The target is adenylate kinase from Micrococcaceae, an enzyme that interconverts adenine nucleotides. Its site for the binder, a nanobody of 116 residues, is formed by a helix near the N terminus, a helix near the C terminus and the loop that follows it.

Target sequence: MRLVIIGPPGAGKSTQARLVASFLGLTTVSTDDILRAHVRSRTSLGVQAKMYLDTGALVPDSVTNRLVRGRLSQMVVKKGVVLDGYPRTRAQAILLDDILAASENKLDVVLQLTAHNEELLSRRLGWASQAQRSAETAETFLDRVELHQQQTREVAENYSSRGVLTSVNGMGAIEEVSDRVLKTLRERVGGSLVGDYAGLIS

Starting nanobody: QLQLVESGGGLVQAGGSLRLSCTASGSMSVMGWFRQGPGKEREFVAPIFVGIGGTYYVDSVKGRFTISRDNAKNTLYLQMNSLKSEDTAVYYCAAFDRGSPKWGYWGKGTRVTVSS

This is the structural model for those sequences.
């Protein structure tokens, strides 16, 4: 199974990607984790990425694309993948299709975690309670959230038009969200999921 | 720092039963059992969703293994019935660290050997 998880910052995307991968016997492919691993190991791509990180610059899509391609070529013999943080653009979604097709694979499901912008902002403000005097920085957070939501919309529209997108409410406790994710995947993919038992709640 | 201690491993004949225990020093919302057979990668066996009590099983153990929890003792159990030689492994208790996020807390493991 090849699965992409998308959703806004703070929706619990990485948490759910890790749990789903564990339950289904898949490998998690996280752009943040791949980047950190390359930087730590001082690979050619890691050295390039570190230059951007040290200056506070965004890592170019060309670097991210090579990191993901390299990681997915290692995963070709494994039981499958959950991608977190990629694709972020329509161009990257198309590239991902090409990467998977080179191994005679395709994307099976795109899972969109949903969360209210008001809740995301509330979590941000509550988490930074000692920084209440920096209400002026809330504007830059909202700008980043808006940018991520715009990019996510383009990716979501691409996958929805192909009939592989499904949405799950990302609000609530970790186990409640995970339960919804697994139920949705079972309905979408049928009875082939690991963890088929008498109920999700016992 | 969360600590996990497994017990209950041992030698058992095929078709037999064992019950593994994992005592935790605290509570986590998602816990479970992993195992690693000789020369194999570590694999997931079953989670428990502590708050809602939900669980899953990999196909190889479904119908034979039952995960449960004693909330008062912070103890996770794995009841293993109808054991097969392929169940021979080191069994690990683990808890999910939502902050990382990852399976960040592990016991040292308890060995289960199933003889023919």
């Amino acid at each position: 199974m090849r699965l992409v998880i998308i959703g806004p910052p703070g929706a619990g995307k990485s948490t759910q990607a890790r749990l789903v991968a564990s339950f289904l016997g898949l490998t998690t492919v996280s752009t943040d984790d791949i980047l950190r691993a390359h930087v730590r190991s001082r690979t050619s791509l890691g050295v390039q990425a570190k230059m951007y990180l040290d200056t506070g610059a965004l890592v170019p899509d060309s670097v991210t694309n090579r990191l993901v391609r390299g990681r997915l070529s290692q995963m070709v013999v494994k039981k499958g993948v959950v991608l977190d943080g990629y694709p972020r653009t329509r161009a990257q979604a198309i590239l991902l299709d090409d990467i998977l097709a080179a191994s005679e694979n395709k994307l099976d499901v795109v899972l969109q975690l949903t969360a209210h912008n008001e809740e995301l902002l509330s979590r941000r403000l509550g988490w930074a309670s000692q920084a209440q005097r920096s209400a002026e920085t809330a504007e830059t957070f909202l700008d980043r959230v808006e940018l991520h939501q715009q990019q996510t919309r383009e990716v979501a529209e691409n996958y929805s038009s192909r009939g592989v997108l499904t949405s799950v409410n990302g609000m609530g406790a970790i186990e409640e969200v995970s339960d919804r994710v697994l139920k949705t995947l079972r309905e979408r993919v049928g009875g082939s999921l690991v963890g088929d038992y008498a109920g999700l709640i016992s | 720092q969360l600590q996990l201690v497994e017990s209950g491993g041992g030698l058992v004949q095929a078709g037999g039963s064992l019950r593994l225990s994992c005592t935790a020093s605290g509570s986590m919302s998602v816990m479970g059992w992993f195992r690693q057979g000789p020369g194999k990668e570590r694999e997931f066996v079953a989670p428990i969703f502590v708050g809602i009590g939900g669980t899953y099983y990999v196909d190889s153990v479904k119908g034979r293994f039952t995960i449960s929890r004693d909330n008062a003792k912070n103890t996770l159990y794995l009841q293993m019935n109808s054991l097969k030689s392929e169940d021979t492994a080191v069994y690990y208790c683990a808890a999910f660290d939502r902050g990382s996020p990852k399976w960040g807390y592990w016991g040292k493991g308890t060995r289960v050997t199933v003889s023919s």

Numbering runs sequentially along each chain and follows no antibody scheme. All structures and binding outcomes here are computed, and none comes from an experiment. Every mutation is in the nanobody, and each mutant is compared with the parent sequence, the best design so far, which changes only where stated.

The first mutant changes Ile52 to Thr in the CDR2 loop, where the isoleucine lies against the target's Glu175 and Asp179. It is a far better predicted binder and becomes the parent sequence. Thr52 hydrogen-bonds to Glu175, and the nanobody's Phe49 gains contact with the target's Ile174 and Leu200. In this pose, a hydroxyl probably suits the acidic surface better than hydrocarbon alone.

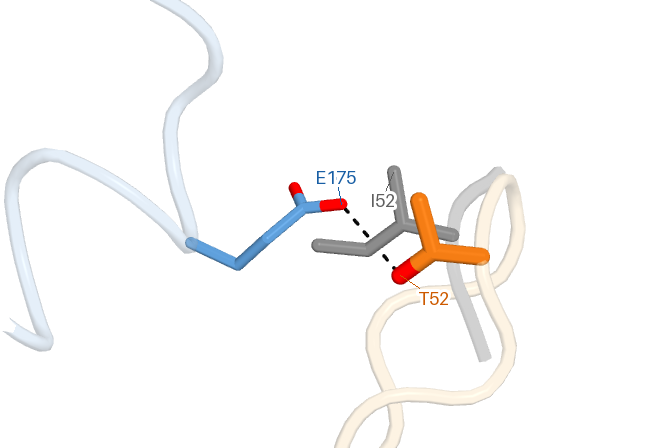
Ile52 to Thr beside the target's Glu175, with the old side chain gray, the new one orange and the target blue. These views use one predicted model apiece and draw its polar contacts as dashes; the text counts only contacts that most of the models share.

Pro47 to Val is combined with Phe96 to Leu. Pro47, just before CDR2, touches the target's Phe23, while Phe96 in CDR3 covers the target's Thr15, Arg18 and Leu19. The predicted effect is strongly negative. The pose shifts, and although Val47 still meets Phe23, Leu96 reaches only Leu19. Reduced coverage of the helix is a plausible cause, but neither mutation is tested alone.

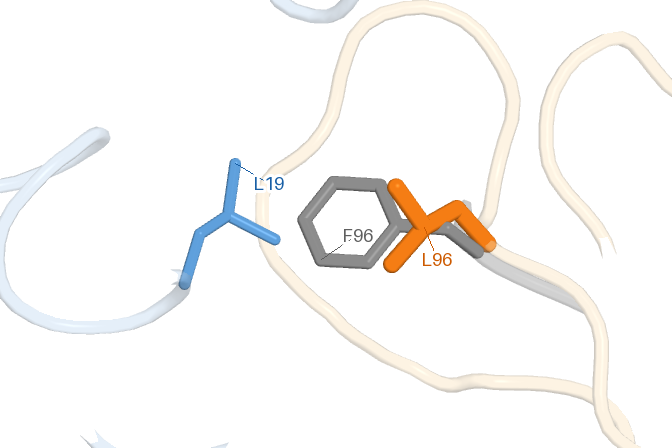
Phe96 to Leu, with the target's Leu19.

Pro47 to Asp comes with Tyr56 to Val, just after CDR2. Both original residues touch the target's Phe23, and the tyrosine also meets its Leu182, Tyr197, Gly199 and Leu200. This mutant is a much poorer predicted binder. It has no reliable modelled pose, so any penalty for setting a charge against Phe23 or shrinking residue 56 remains conjecture.

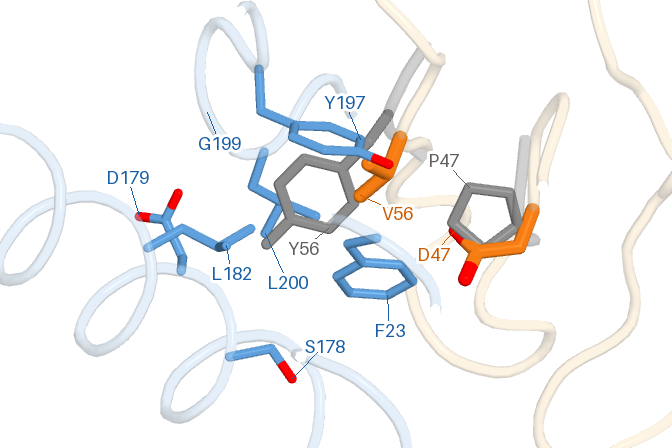
Pro47 to Asp and Tyr56 to Val, with target residues including Phe23, Leu182 and Tyr197.

Within CDR2, Gly54 to Glu is paired with Thr55 to Leu. The glycine grazes the end of the target's tail, and the threonine shares a main-chain hydrogen bond with the target's Ile201. The pair has a large negative effect on predicted binding. The nanobody cannot be placed with confidence, perhaps because larger side chains disturb the turn of the loop.

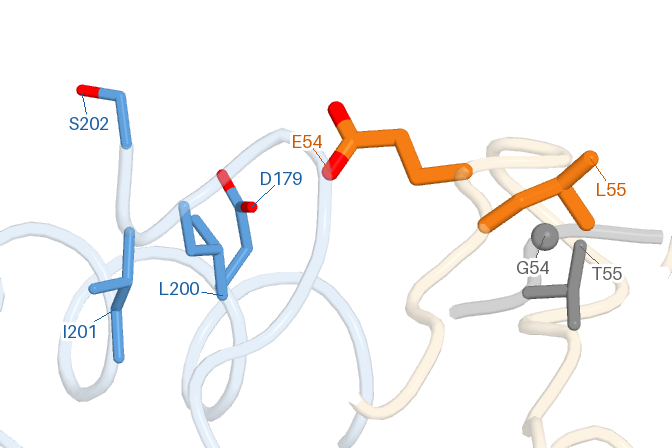
Gly54 to Glu and Thr55 to Leu, with the target's Asp179, Leu200, Ile201 and Ser202.

Thr55 to Val with Phe96 to Leu alters both the residue bonded to the target's Ile201 and the ring lying over its N-terminal helix. The result is a far poorer predicted binder, with no dependable pose. Both mutants carrying Leu96 thus fare badly, which casts suspicion on the leucine without isolating it.

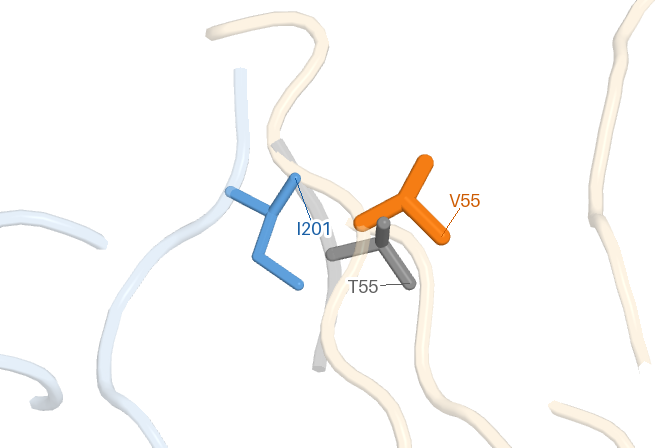
Thr55 to Val, with the target's Ile201.

Pro101 to Asp changes a CDR3 residue that rests on the target's Ser14 and Thr15 and hydrogen-bonds through its backbone to Arg18. The predicted effect is negative. Asp101 keeps these contacts and adds a hydrogen bond to Thr15, but the nanobody's Phe96 loses touch with that threonine. The new bond may not repay the loss of packing and of proline's rigidity.

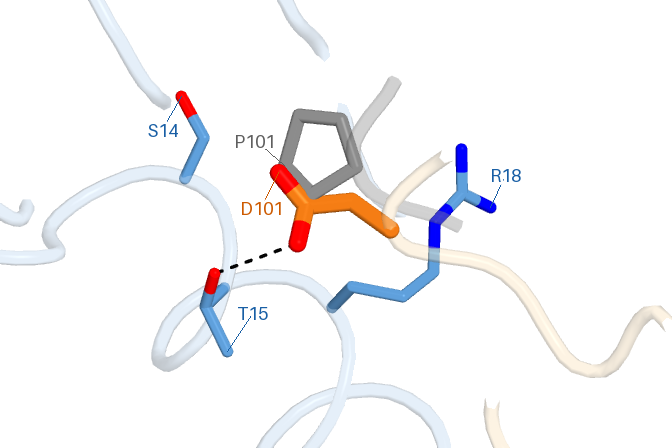
Pro101 to Asp, with the target's Ser14, Thr15 and Arg18.

Another mutant joins Pro47 to Trp, at the contact with the target's Phe23, and Thr55 to Asn, at the main-chain bond to its Ile201. It is a much poorer predicted binder. No trustworthy pose emerges to explain this, although tryptophan could be too bulky for the space a proline occupies.

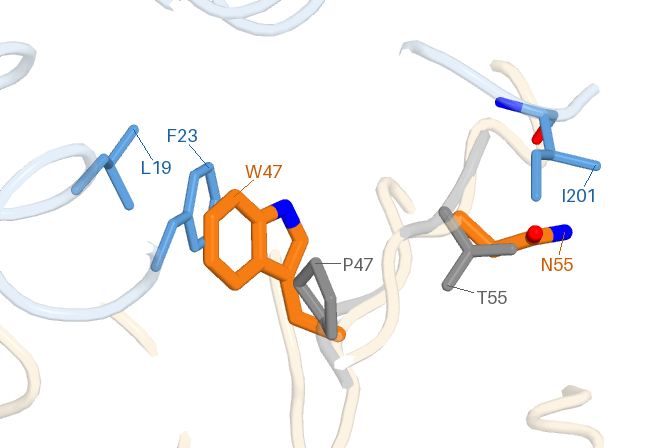
Pro47 to Trp and Thr55 to Asn, with the target's Leu19, Phe23 and Ile201.

Phe96 to Tyr adds a hydroxyl to the ring that covers the target's Thr15, Arg18 and Leu19. The predicted effect is sharply negative, and the pose becomes uncertain. The hydroxyl may find neither room nor a hydrogen-bonding partner.

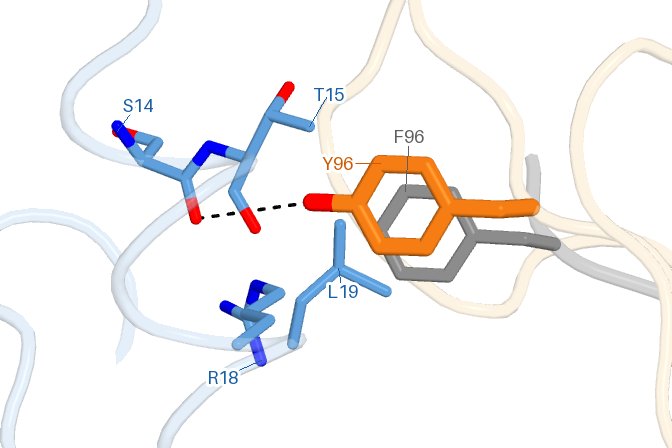
Phe96 to Tyr, with the target's Ser14, Thr15, Arg18 and Leu19.

Phe96 to Ile replaces the same ring, on the same stretch of helix, with a branched aliphatic group. This too gives a far poorer predicted binder that cannot be positioned reliably. Hydrophobicity alone appears insufficient, and together with the tyrosine result this suggests a need for phenylalanine's particular size and flat shape.

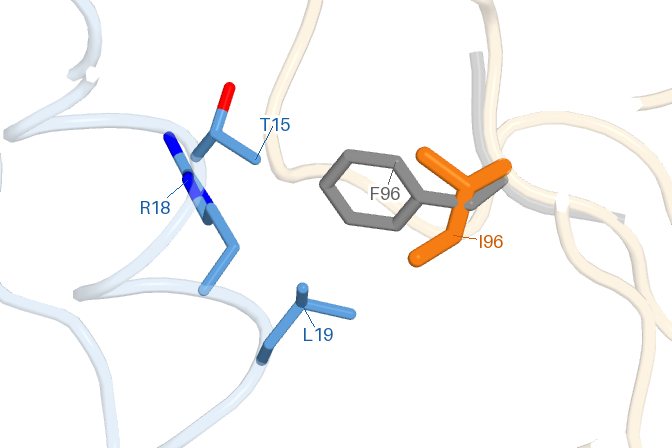
Phe96 to Ile, with the target's Thr15, Arg18 and Leu19.

Tyr56 to Asp is made together with Pro101 to Gln. The tyrosine lies among the target's Phe23, Leu182 and tail, and the proline against its Ser14 and Thr15. Their joint predicted effect is strongly negative. In a shifted pose, Asp56 keeps Leu182 and forms a salt bridge with the target's Arg186, while Gln101 contacts only Arg18. The ion pair probably cannot make up for the packing lost at both positions.

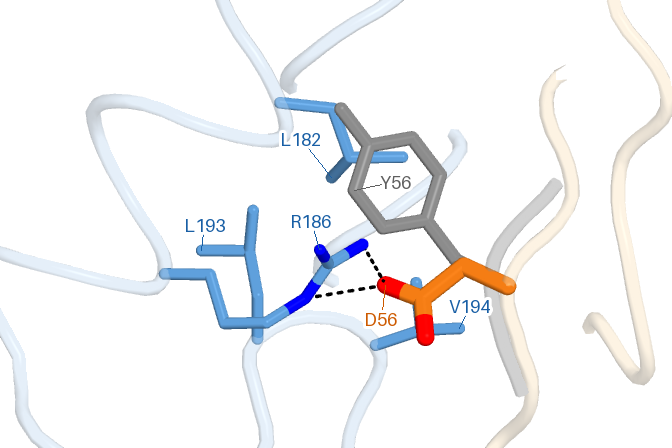
Tyr56 to Asp, with the target's Leu182, Arg186, Leu193 and Val194.

In CDR3, Trp103 to Leu replaces an indole that leans on the target's Leu19 and Ser22 and hydrogen-bonds to the serine. A much poorer predicted binder results, without a credible pose. Leucine offers less surface and no side-chain hydrogen-bond donor, and either deficit could matter.

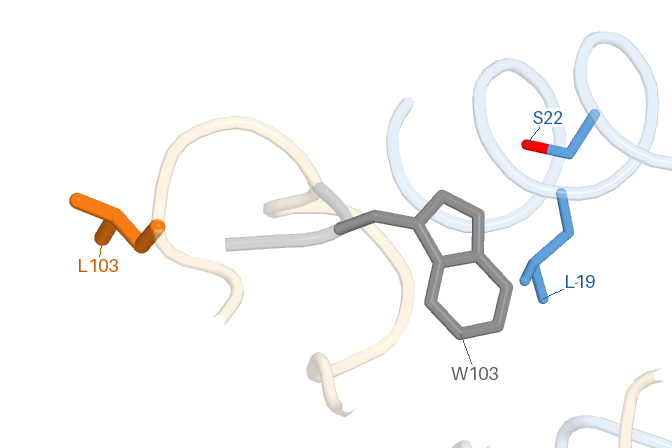
Trp103 to Leu, with the target's Leu19 and Ser22.

Thr52 to Ile is coupled with Tyr56 to Thr. In the parent sequence, Thr52 hydrogen-bonds to the target's Glu175, and Tyr56 spans its Phe23, Leu182 and tail. The predicted effect is positive, and both mutations are carried forward. The nanobody shifts, with Thr56 hydrogen-bonding to the backbone of Phe23 and touching the target's Tyr197. Ile52 bonds to Glu175 through its own backbone and also contacts Asp179 and Leu200, while the nanobody's Phe49 trades the target's Ile174 and Leu200 for Ser178 and Leu182. Because this mutant differs from the starting design only at position 56, its advantage over that design belongs to Thr56, whose small polar side chain may allow a better seating.

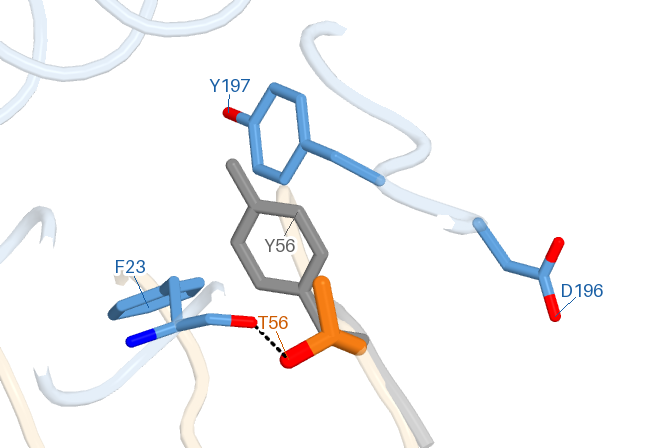
Tyr56 to Thr, with the target's Phe23, Asp196 and Tyr197.

Ile52 to Ser shortens the side chain now lying against the target's Glu175, Asp179 and Leu200. The mutant is a poorer predicted binder. Ser52 only brushes Glu175. Threonine's earlier benefit therefore seems to depend on its extra methyl group or on the earlier pose, since a hydroxyl is not enough here.

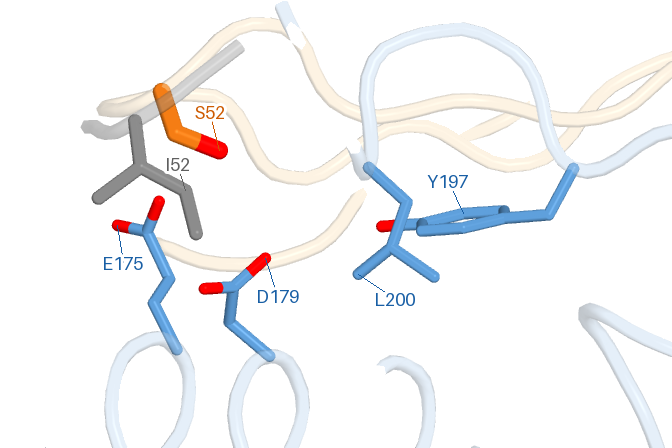
Ile52 to Ser, with the target's Glu175, Asp179, Tyr197 and Leu200.

Gly51 to His adds a side chain to a CDR2 residue whose backbone hydrogen-bonds to the target's Glu175. This yields a better predicted binder, which becomes the parent sequence. His51 keeps the backbone bond, lies against the glutamate and adds a side-chain hydrogen bond to it. The nanobody's Ser29 and the backbone of Val50 also engage Glu175, so the gain likely comes from enclosing this acidic residue more fully.

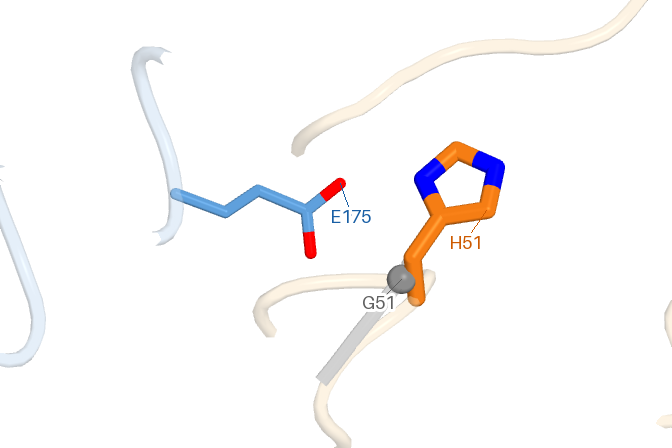
Gly51 to His, with the target's Glu175.

With His51 present, Ile52 to Ser is tried again, the isoleucine here touching the target's Glu175 and Asp179. The predicted effect is once more negative. Ser52 retains the backbone bond to Glu175 and touches Leu200, but the contacts to Glu175 just gained by Ser29, Val50 and the His51 side chain disappear. Isoleucine's bulk may help hold its neighbours in place.

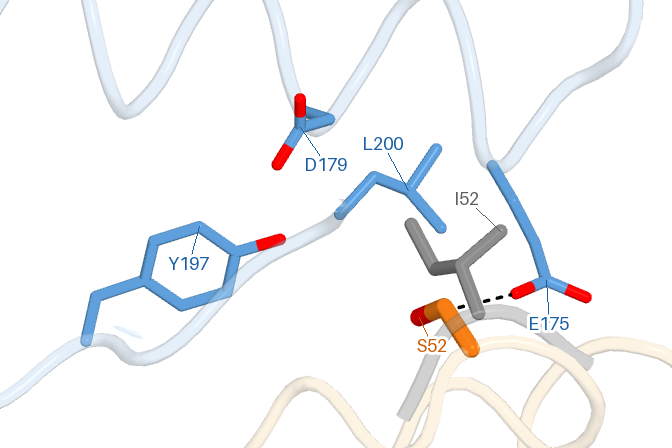
Ile52 to Ser in the His51 background, with the target's Glu175, Asp179, Tyr197 and Leu200.

Phe49 to Tyr modifies a CDR2 ring surrounded by the target's Phe23, Glu175, Ser178, Leu182 and Tyr197. The tyrosine mutant is a far poorer predicted binder. It gains a hydrogen bond to Ser178 but loses contact with Leu182. These modest changes hardly explain so large an effect, though burying a hydroxyl among nonpolar groups may be costly.

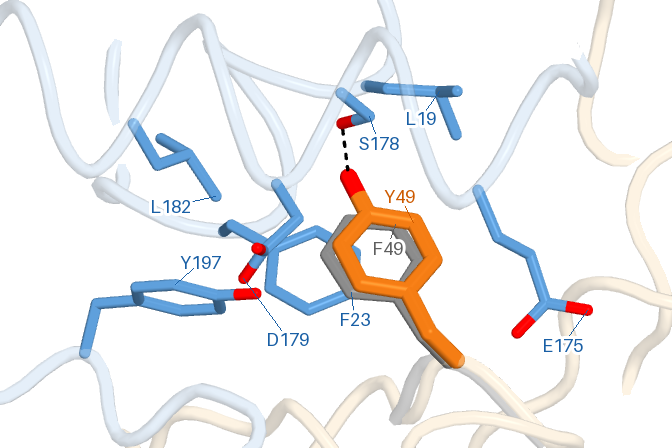
Phe49 to Tyr, with target residues including Phe23, Ser178, Leu182 and Tyr197.

Gly54 to Ser places a small side chain where CDR2 skims the target's Phe23 and Tyr197 through Gly199. Its effect on predicted binding is negative. Ser54 touches and hydrogen-bonds to Tyr197, so the contacts do not account for the result. The turn may prefer backbone angles that glycine adopts most easily.

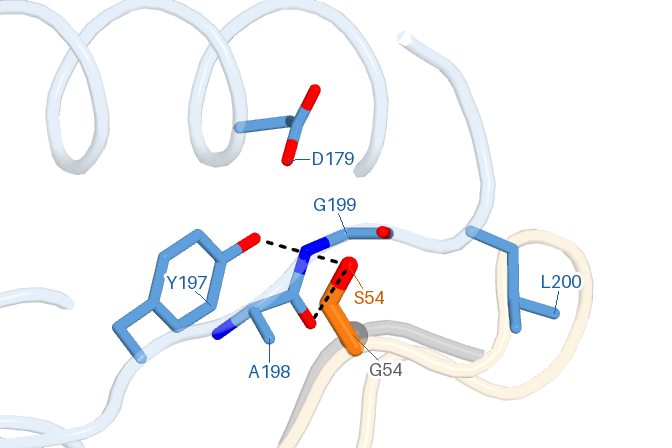
Gly54 to Ser, with target residues including Tyr197, Ala198 and Gly199.

Thr56 to Tyr is combined with Pro101 to Leu. The threonine contacts the target's Phe23 and Tyr197, and the proline its Ser14, Thr15 and Arg18. Together they give a poorer predicted binder. The pose moves, Tyr56 leaves Phe23 and hydrogen-bonds to the target's Asp179, and Leu101 loses Arg18. Either mutation could loosen the hold on the N-terminal helix.

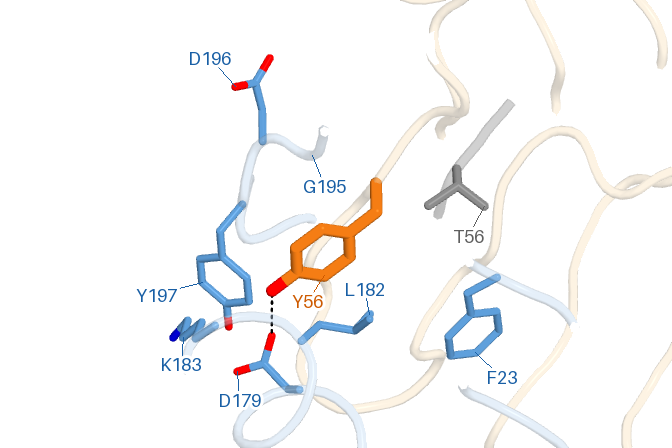
Thr56 to Tyr, with target residues including Phe23, Asp179, Leu182 and Tyr197.

The best design of the series differs from the start by Gly51 to His and Tyr56 to Thr. It is a far better predicted binder than the starting nanobody, and its interface is modelled with confidence.

Final nanobody: QLQLVESGGGLVQAGGSLRLSCTASGSMSVMGWFRQGPGKEREFVAPIFVHIGGTTYVDSVKGRFTISRDNAKNTLYLQMNSLKSEDTAVYYCAAFDRGSPKWGYWGKGTRVTVSS

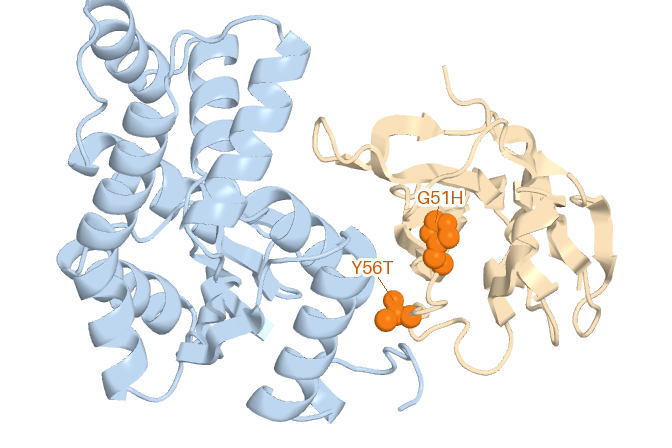
The whole final complex, with the target pale blue, the nanobody pale orange and the changed side chains, His51 and Thr56, as orange spheres.

Against this target, the predictions favor a binder that covers the N-terminal helix with rings: Phe96 on the target's Arg18 and Leu19, Trp103 on Ser22, and Pro101 on Ser14, Thr15 and Arg18. Pro47 on the target's Phe23 is also retained, although it is never varied alone. Between the helices, the binder does best with nonpolar Phe49 and a small polar Thr56 that reaches the backbone of Phe23. The target's Glu175 is best met by hydrogen bonds from His51 and the CDR2 backbone, supported by a beta-branched residue at position 52, which is isoleucine in the final pose. Near the target's tail, the predictions favor keeping Gly54 and the main-chain pairing of Thr55. They disfavor hydroxyls on the rings at 49 and 96, aliphatic replacements at 96 and 103, serine at 52 or 54, and aspartate at 101. An added hydrogen bond or salt bridge is no assurance of better predicted binding, especially where existing packing is lost.